Substitutions in a nanobody against a bacterial 1,4-alpha-glucan branching enzyme

The target was a bacterial 1,4-alpha-glucan branching enzyme, possibly a single domain of it: MAQANKITDHDRIRRWAEERGGRPARVRDTAGRGGGGVLRFDFQEKDEALEEIPWDEFFRIFDENKLALLEQDETASGKTSRFSKFVNR

The starting nanobody, numbered sequentially like the target, was: QVQLVESGGGLVQPGGSLRLSCAASGSISSFFSMGWYRQAPGEQRESVASMYSRGSTSYADSVKGRFTISRDNAKNTVALQMNSLKPEDTAVYYCHAIKGKYDELDDYWGQGTQVTVSS

Predicted complex (target, then binder):
């Protein structure tokens, strides 16, 4: 089943990411933009385009920009999915 | 091939304690998540406690302060210490783990161990 859920609860978001090996991150060199930067999850293999940030900072940016996480729990084949997208609330 | 084997379930009176253990055939350091789910008859399986590769944990609201998840990398086990047990904790408890690469990950489940809390 390839359904997506739109969530804003911080604990659900952290759990979704961490159980999949994701770390809270921001696109490098975006911290100076209004709103504190462009959020991402870093799922593995150090990505030079991303910088890891604390969850507190991640969620401060998330809330200040009125974001929600559109996340997929399972792929169509029934495996655990790493697909997500930040969207407006 | 990953195998997860639970132990430690049983019958206990309300207010009692049990310690569940889950042994893995592969290195537990390779999992992104390892933890416990439970399912009572006629209910959906629910997450109870999880431990993540970087050491953080999550707990269901109904068990916070009563249950503690821990791991022993040398023994390749994850344990769930369950204190102050209540009848509503009665369920089959399953060890669960997630690992993989890329965009699709694999889930692994143990066979389950019964916990019964009854006066």
């Amino acid at each position: 089943m390839a359904q997506a859920n739109k969530i804003t609860d911080h604990d659900r978001i952290r759990r979704w990411a961490e159980e999949r090996g994701g770390r809270p991150a921001r696109v490098r060199d975006t911290a100076g933009r209004g709103g504190g930067g462009v959020l991402r999850f870093d799922f593995q293999e150090k990505d030079e385009a991303l910088e890891e940030i604390p969850w507190d900072e991640f969620f401060r940016i998330f809330d200040e920009n009125k974001l929600a996480l559109l996340e997929q729990d399972e792929t169509a084949s029934g495996k655990t999915s790493r697909f997500s997208k930040f969207v407006n609330r | 091939q990953v195998q997860l084997v639970e132990s430690g379930g049983g019958l206990v009176q309300p207010g009692g304690s049990l310690r569940l253990s889950c042994a893995a055939s592969g290195s537990i350091s390779s999992f992104f998540s390892m933890g416990w789910y439970r399912q009572a008859p006629g209910e959906q399986r629910e997450s109870v406690a999880s431990m993540y590769s970087r050491g953080s944990t999550s707990y269901a609201d109904s068990v916070k302060g009563r249950f503690t998840i821990s791991r022993d990398n040398a023994k390749n086990t994850v344990a769930l210490q369950m204190n102050s047990l209540k009848p509503e904790d009665t369920a089959v408890y399953y060890c669960h783990a997630i690992k993989g690469k890329y965009d699709e990950l694999d889930d692994y489940w143990g066979q389950g161990t019964q916990v019964t809390v009854s006066s």

All structures and binding effects described here were predicted by computation, and none was measured.

1. The first variant carried F32N/K101Y. In the starting binder, F32 of CDR1 lay against target R20, G21 and R82, while K101 of CDR3 only grazed R82. Relative to that design, the pair lowered predicted affinity. N32 still touched target R20 and hydrogen-bonded to Q44, while Y101 made a backbone hydrogen bond with target R82 and binder S33 bonded to the backbone of target E19. These polar gains may not have repaid the loss of aromatic packing.

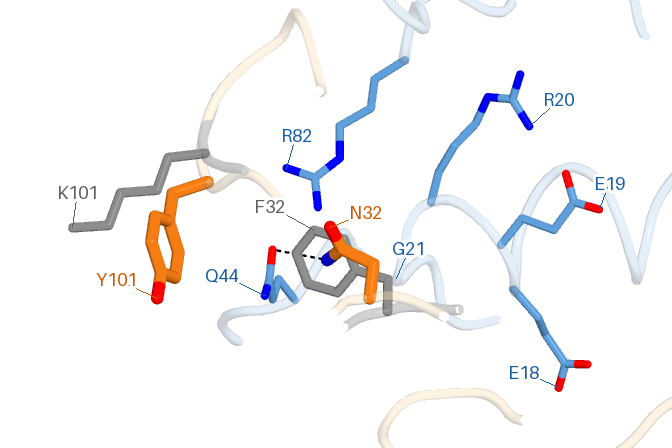
F32N/K101Y is shown near target R20, G21, Q44 and R82, with old side chains gray, new ones orange and target residues blue. These views use one predicted model apiece and draw its polar contacts as dashes; some don't hold up in repeat predictions, and the text doesn't count them.

2. The starting binder was next changed by S58Y/D103E. S58 of CDR2 had hydrogen-bonded to target R14 and touched R15, and D103 of CDR3 had paired backbone to backbone with target R82. Predicted binding improved, and this became the working design. Y58 rested on R15 without the R14 bond, and E103 kept the backbone pairing. Binder Y52 gained a hydrogen bond to R15, while binder I98 eased away from target E19. A ring lying against arginine may have helped, but neither substitution was tested alone.

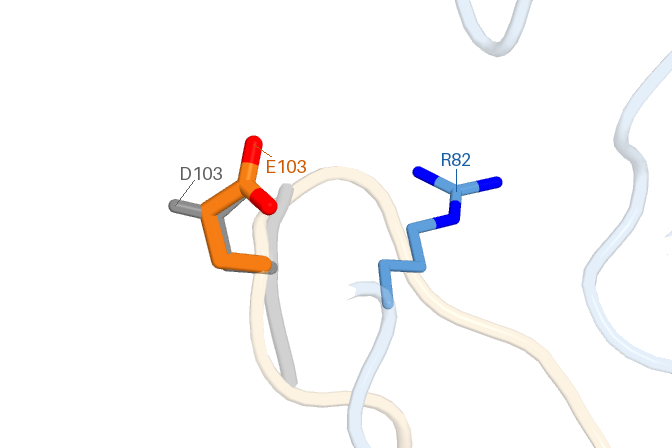
D103E is shown beside target R82.

3. F32R/E104D replaced the ring contacting target R20, G21 and R82 and shortened a CDR3 glutamate lying against target T75 and K79. This variant was predicted to fall far short of the working design. It could not be placed reliably on the target, so its contacts were unknown. Repulsion between R32 and the target's arginines was a plausible cause.

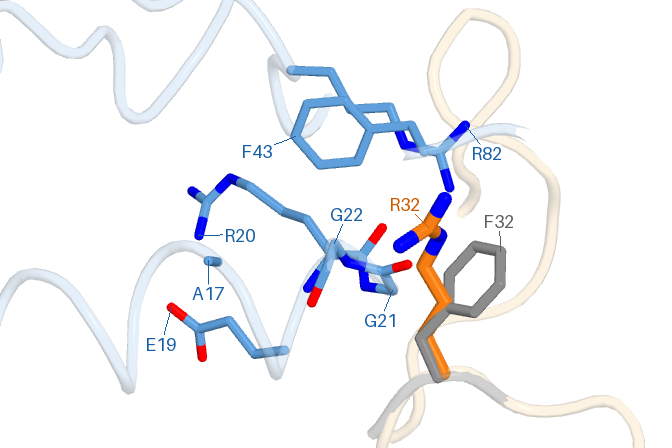
F32R is overlaid on the earlier pose near target R20, G21 and R82.

4. In F31L/L105A, the CDR1 phenylalanine had made no lasting contact, whereas L105 of CDR3 had nestled among target R20, T80 and R82 and paired with the T80 backbone. The variant bound far less tightly than the working design in the prediction. No dependable binding geometry emerged. Alanine probably left a gap where leucine had been, although F31L could also have disturbed its own loop.

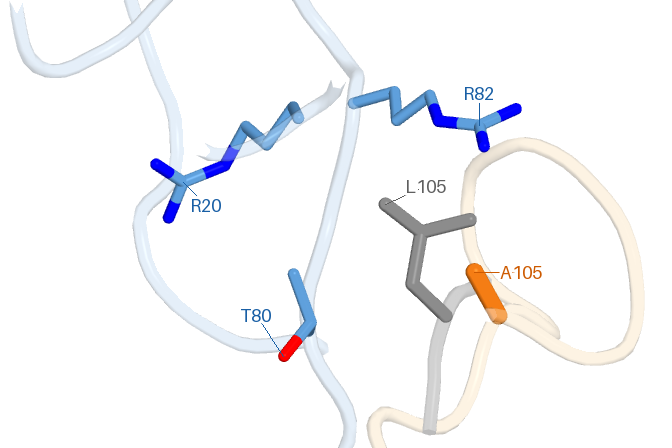
L105A is shown with target R20, T80 and R82.

5. Y58S/L105A removed the ring resting on target R15 and trimmed the leucine among target R20, T80 and R82. Introducing the pair into the working design sharply reduced predicted binding. The arrangement of the complex was uncertain, perhaps because CDR2 and CDR3 both lost packing surface.

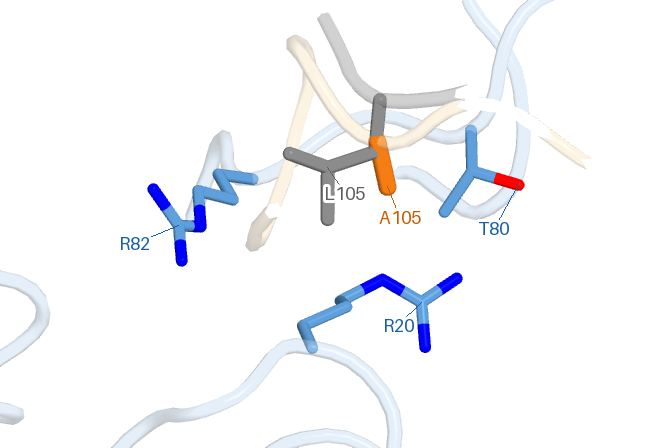
L105A is superimposed on the earlier pose beside target R20, T80 and R82.

6. S50D/Y58M altered CDR2, where S50 had brushed target R15 and Y58 had lain against it. With the working design as the baseline, computed affinity dropped steeply. The binder shifted, neither new residue held a stable contact, and binder Y52 lost its hydrogen bond to R15. Flexible methionine may have been a poor substitute for a flat ring, and the added acid found no lasting salt bridge.

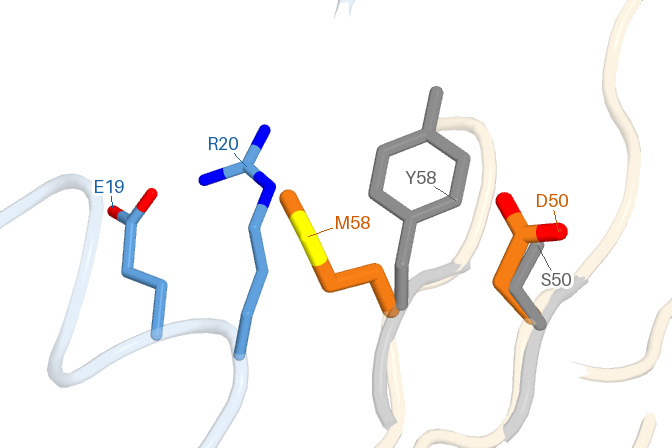
S50D/Y58M is shown near target E19 and R20, with the old binder laid onto the new pose.

7. The binder was changed by Y58S/D106N, affecting the tyrosine on target R15 and a CDR3 aspartate salt-bridged to target K79. What followed was a large predicted impairment relative to the working design. S58 still touched R15, but N106 scarcely reached K79. Binder Y52 lost its bond to R15, and binder K101 lost a backbone hydrogen bond with target R82. Removing the charge probably added to the cost of giving up the ring.

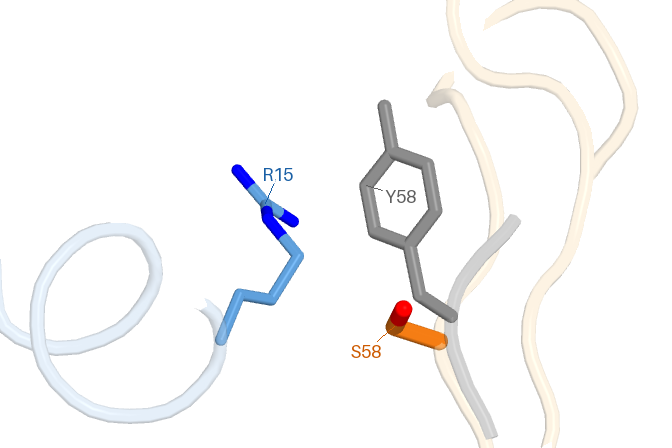
Y58S is shown beside target R15.

8. E103D/L105A shortened the binder residues whose backbones paired with target R82 and T80, the leucine also contacting R20 and R82. In the modelling, this variant greatly underperformed the working design. It had no trustworthy placement. Since aspartate had supported the backbone pairing in the starting design, and every L105A variant fared badly, the missing leucine was the likelier cause.

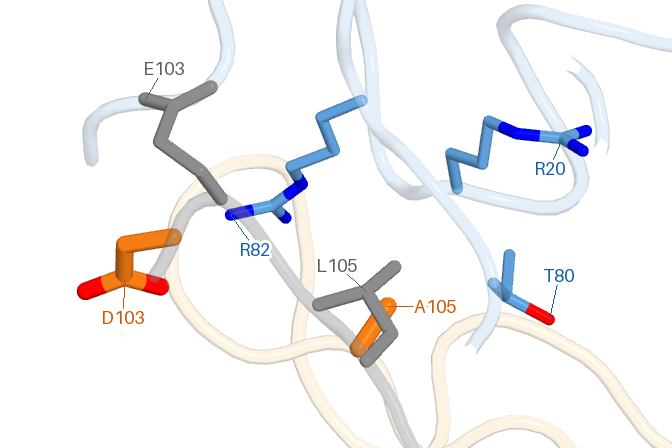
E103D/L105A is overlaid on the earlier pose with target R20, T80 and R82.

9. R54E/S56V changed CDR2. R54 had formed a salt bridge with target E52 while pressing against the like-charged target R23, and S56 had hydrogen-bonded to target E18. The variant was expected to bind much more weakly than the working design. Its contacts could not be established. Valine lacked the hydroxyl for the E18 bond, and E54 may have been repelled by target E18 and E52.

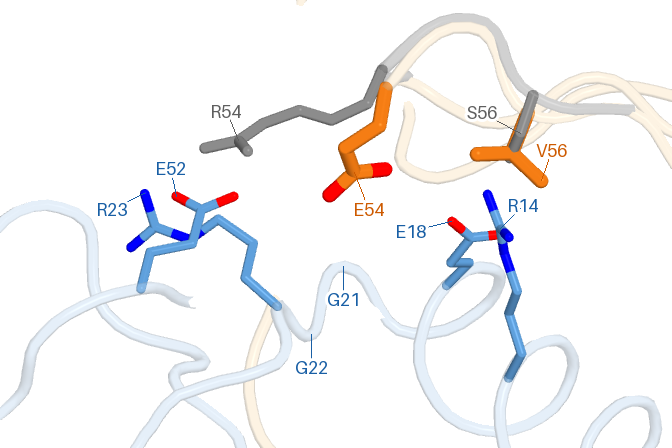
R54E/S56V is laid onto the earlier pose near target E18, R23 and E52.

10. Y52N/Y58E replaced a pair of CDR2 tyrosines. Y52 had hydrogen-bonded to target R15 and covered E18 and E19, while Y58 had leaned on R15. Introducing both substitutions left predicted binding far below that of the working design. No clear binding mode was found. The lost aromatic surface may have mattered more than any attraction between the new glutamate and R15.

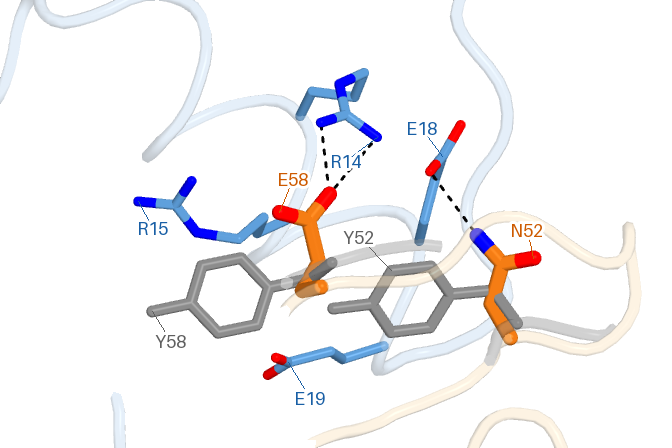
Y52N/Y58E is shown with target R14, R15, E18 and E19.

11. Y52G/E104F removed the side chain contacting target R15, E18 and E19 and put a ring in place of the glutamate beside target T75 and K79. Against the working design, the pair greatly lowered computed affinity. The model did not settle on a complex. Glycine may have sacrificed packing and loosened CDR2, while phenylalanine offered no charge to complement K79.

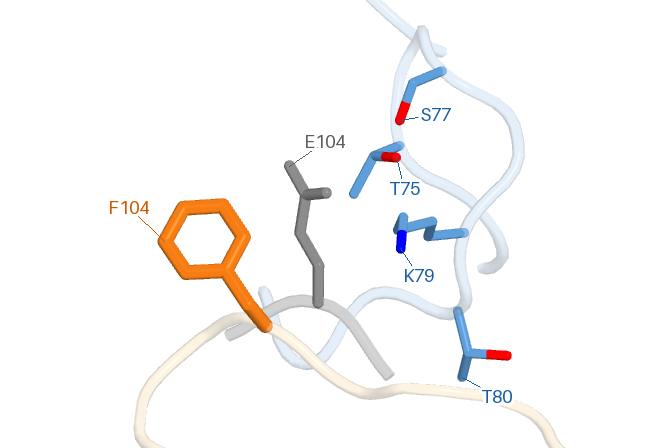
E104F is shown among target T75, S77, K79 and T80.

12. The binder was changed by F32E/I98Y. F32 had covered target R20, G21 and R82, and I98 of CDR3 had lightly touched target E19 and T80. The predicted result was a severe loss of binding compared with the working design. With no reliable structure, the cause stayed open: glutamate may have packed poorly despite the nearby arginines, or tyrosine may have crowded the interface.

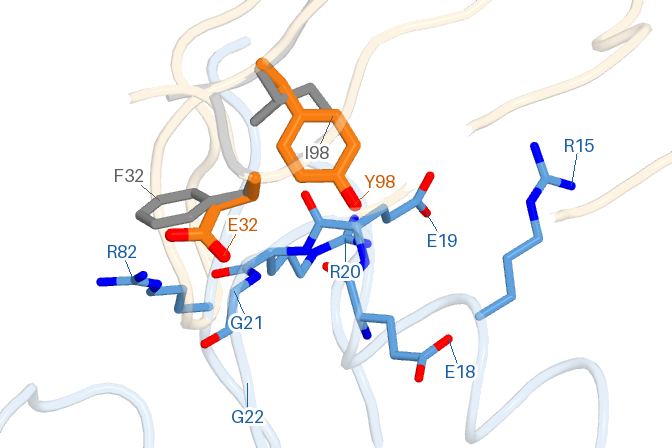
F32E/I98Y is superimposed on the earlier pose near target E19, R20, G21 and R82.

13. Y58F/L105F took the hydroxyl from the ring on target R15 and enlarged the residue among target R20, T80 and R82. This variant trailed the working design by a wide predicted margin. Its position on the target was unresolved. Phenylalanine may have been too bulky for the leucine's site, though a role for the lost hydroxyl could not be excluded.

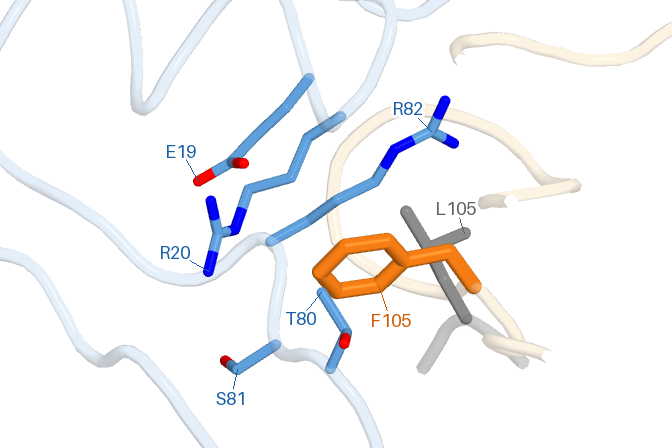
L105F is overlaid on the earlier pose beside target R20, T80, S81 and R82.

14. S33A/Y52I altered a CDR1 serine touching target E19 and the tyrosine contacting target R15, E18 and E19. The variant was predicted to bind about as tightly as the working design, which was retained. A33 and I52 preserved the packing, but position 52 lost its R15 bond. New hydrogen bonds joined binder S50, Y58 and D107 to target E19, E18 and the T80 backbone, respectively, and may have compensated.

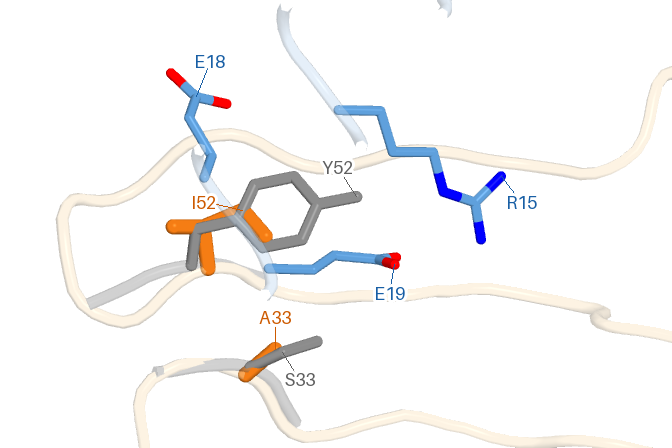
S33A/Y52I is shown with target R15, E18 and E19.

15. S33R/S56T enlarged the serine resting on target E19 and the one hydrogen-bonded to target E18. Introducing them into the working design weakened predicted binding drastically. No contacts could be assigned with confidence. Arginine may have lacked room despite its favorable charge, or threonine's extra methyl group may have upset the E18 bond.

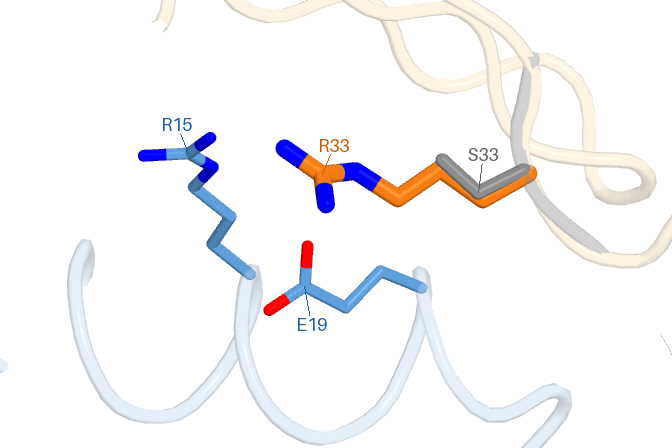
S33R is laid onto the earlier pose near target R15 and E19.

16. F32W/R54I enlarged the ring on target R20, G21 and R82 and replaced the arginine that bridged to target E52 while abutting target R23. With the working design as the baseline, predicted affinity rose, and both substitutions were kept. W32 lay against target R20, G21 and Q44, and I54 against target E18 and R23. Binder Y102 gained packing and a backbone hydrogen bond with target E45, while binder K101 lost its backbone bond with R82. A broader ring and relief of charge repulsion may together have outweighed the lost salt bridge.

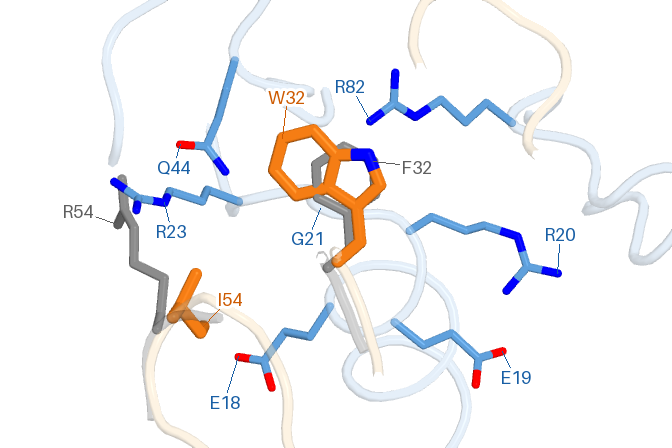
F32W/R54I is shown with target E18, R20, G21, R23, Q44 and R82.

The best design carried F32W/R54I/S58Y/D103E, had a confidently modelled interface, and was predicted to bind far better than the starting nanobody: QVQLVESGGGLVQPGGSLRLSCAASGSISSFWSMGWYRQAPGEQRESVASMYSIGSTYYADSVKGRFTISRDNAKNTVALQMNSLKPEDTAVYYCHAIKGKYEELDDYWGQGTQVTVSS

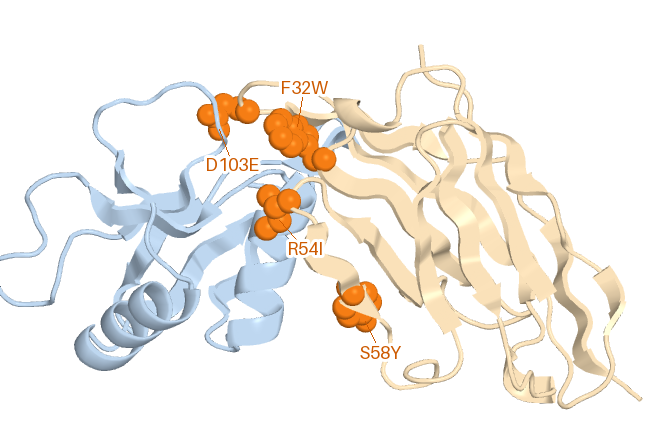
The whole final complex is shown with the target pale blue, the binder pale orange and the side chains that differ from the start as orange spheres.

Along the target's helix from R15 to R20 and the residues just beyond it, the predictions favored aromatic and aliphatic packing over added charge. On the binder, that meant a large ring at 32, tyrosine at 58, isoleucine at 54, and tyrosine or possibly isoleucine at 52. They also favored a small residue at 33 and a serine at 56 to bond with target E18.

At the target's strand around T80, they favored keeping CDR3 paired with the target backbone through binder positions 103 and 105. The preferred side chains were leucine at 105, acids at 104 and 106 beside target K79, and aspartate at 107 bonded to T80.

The predictions disfavored variants that shrank or enlarged L105, neutralized D106, made position 32 polar or charged, put arginine at 33, or added acids to CDR2. Because substitutions always came in pairs, each preference for a single position remained an inference.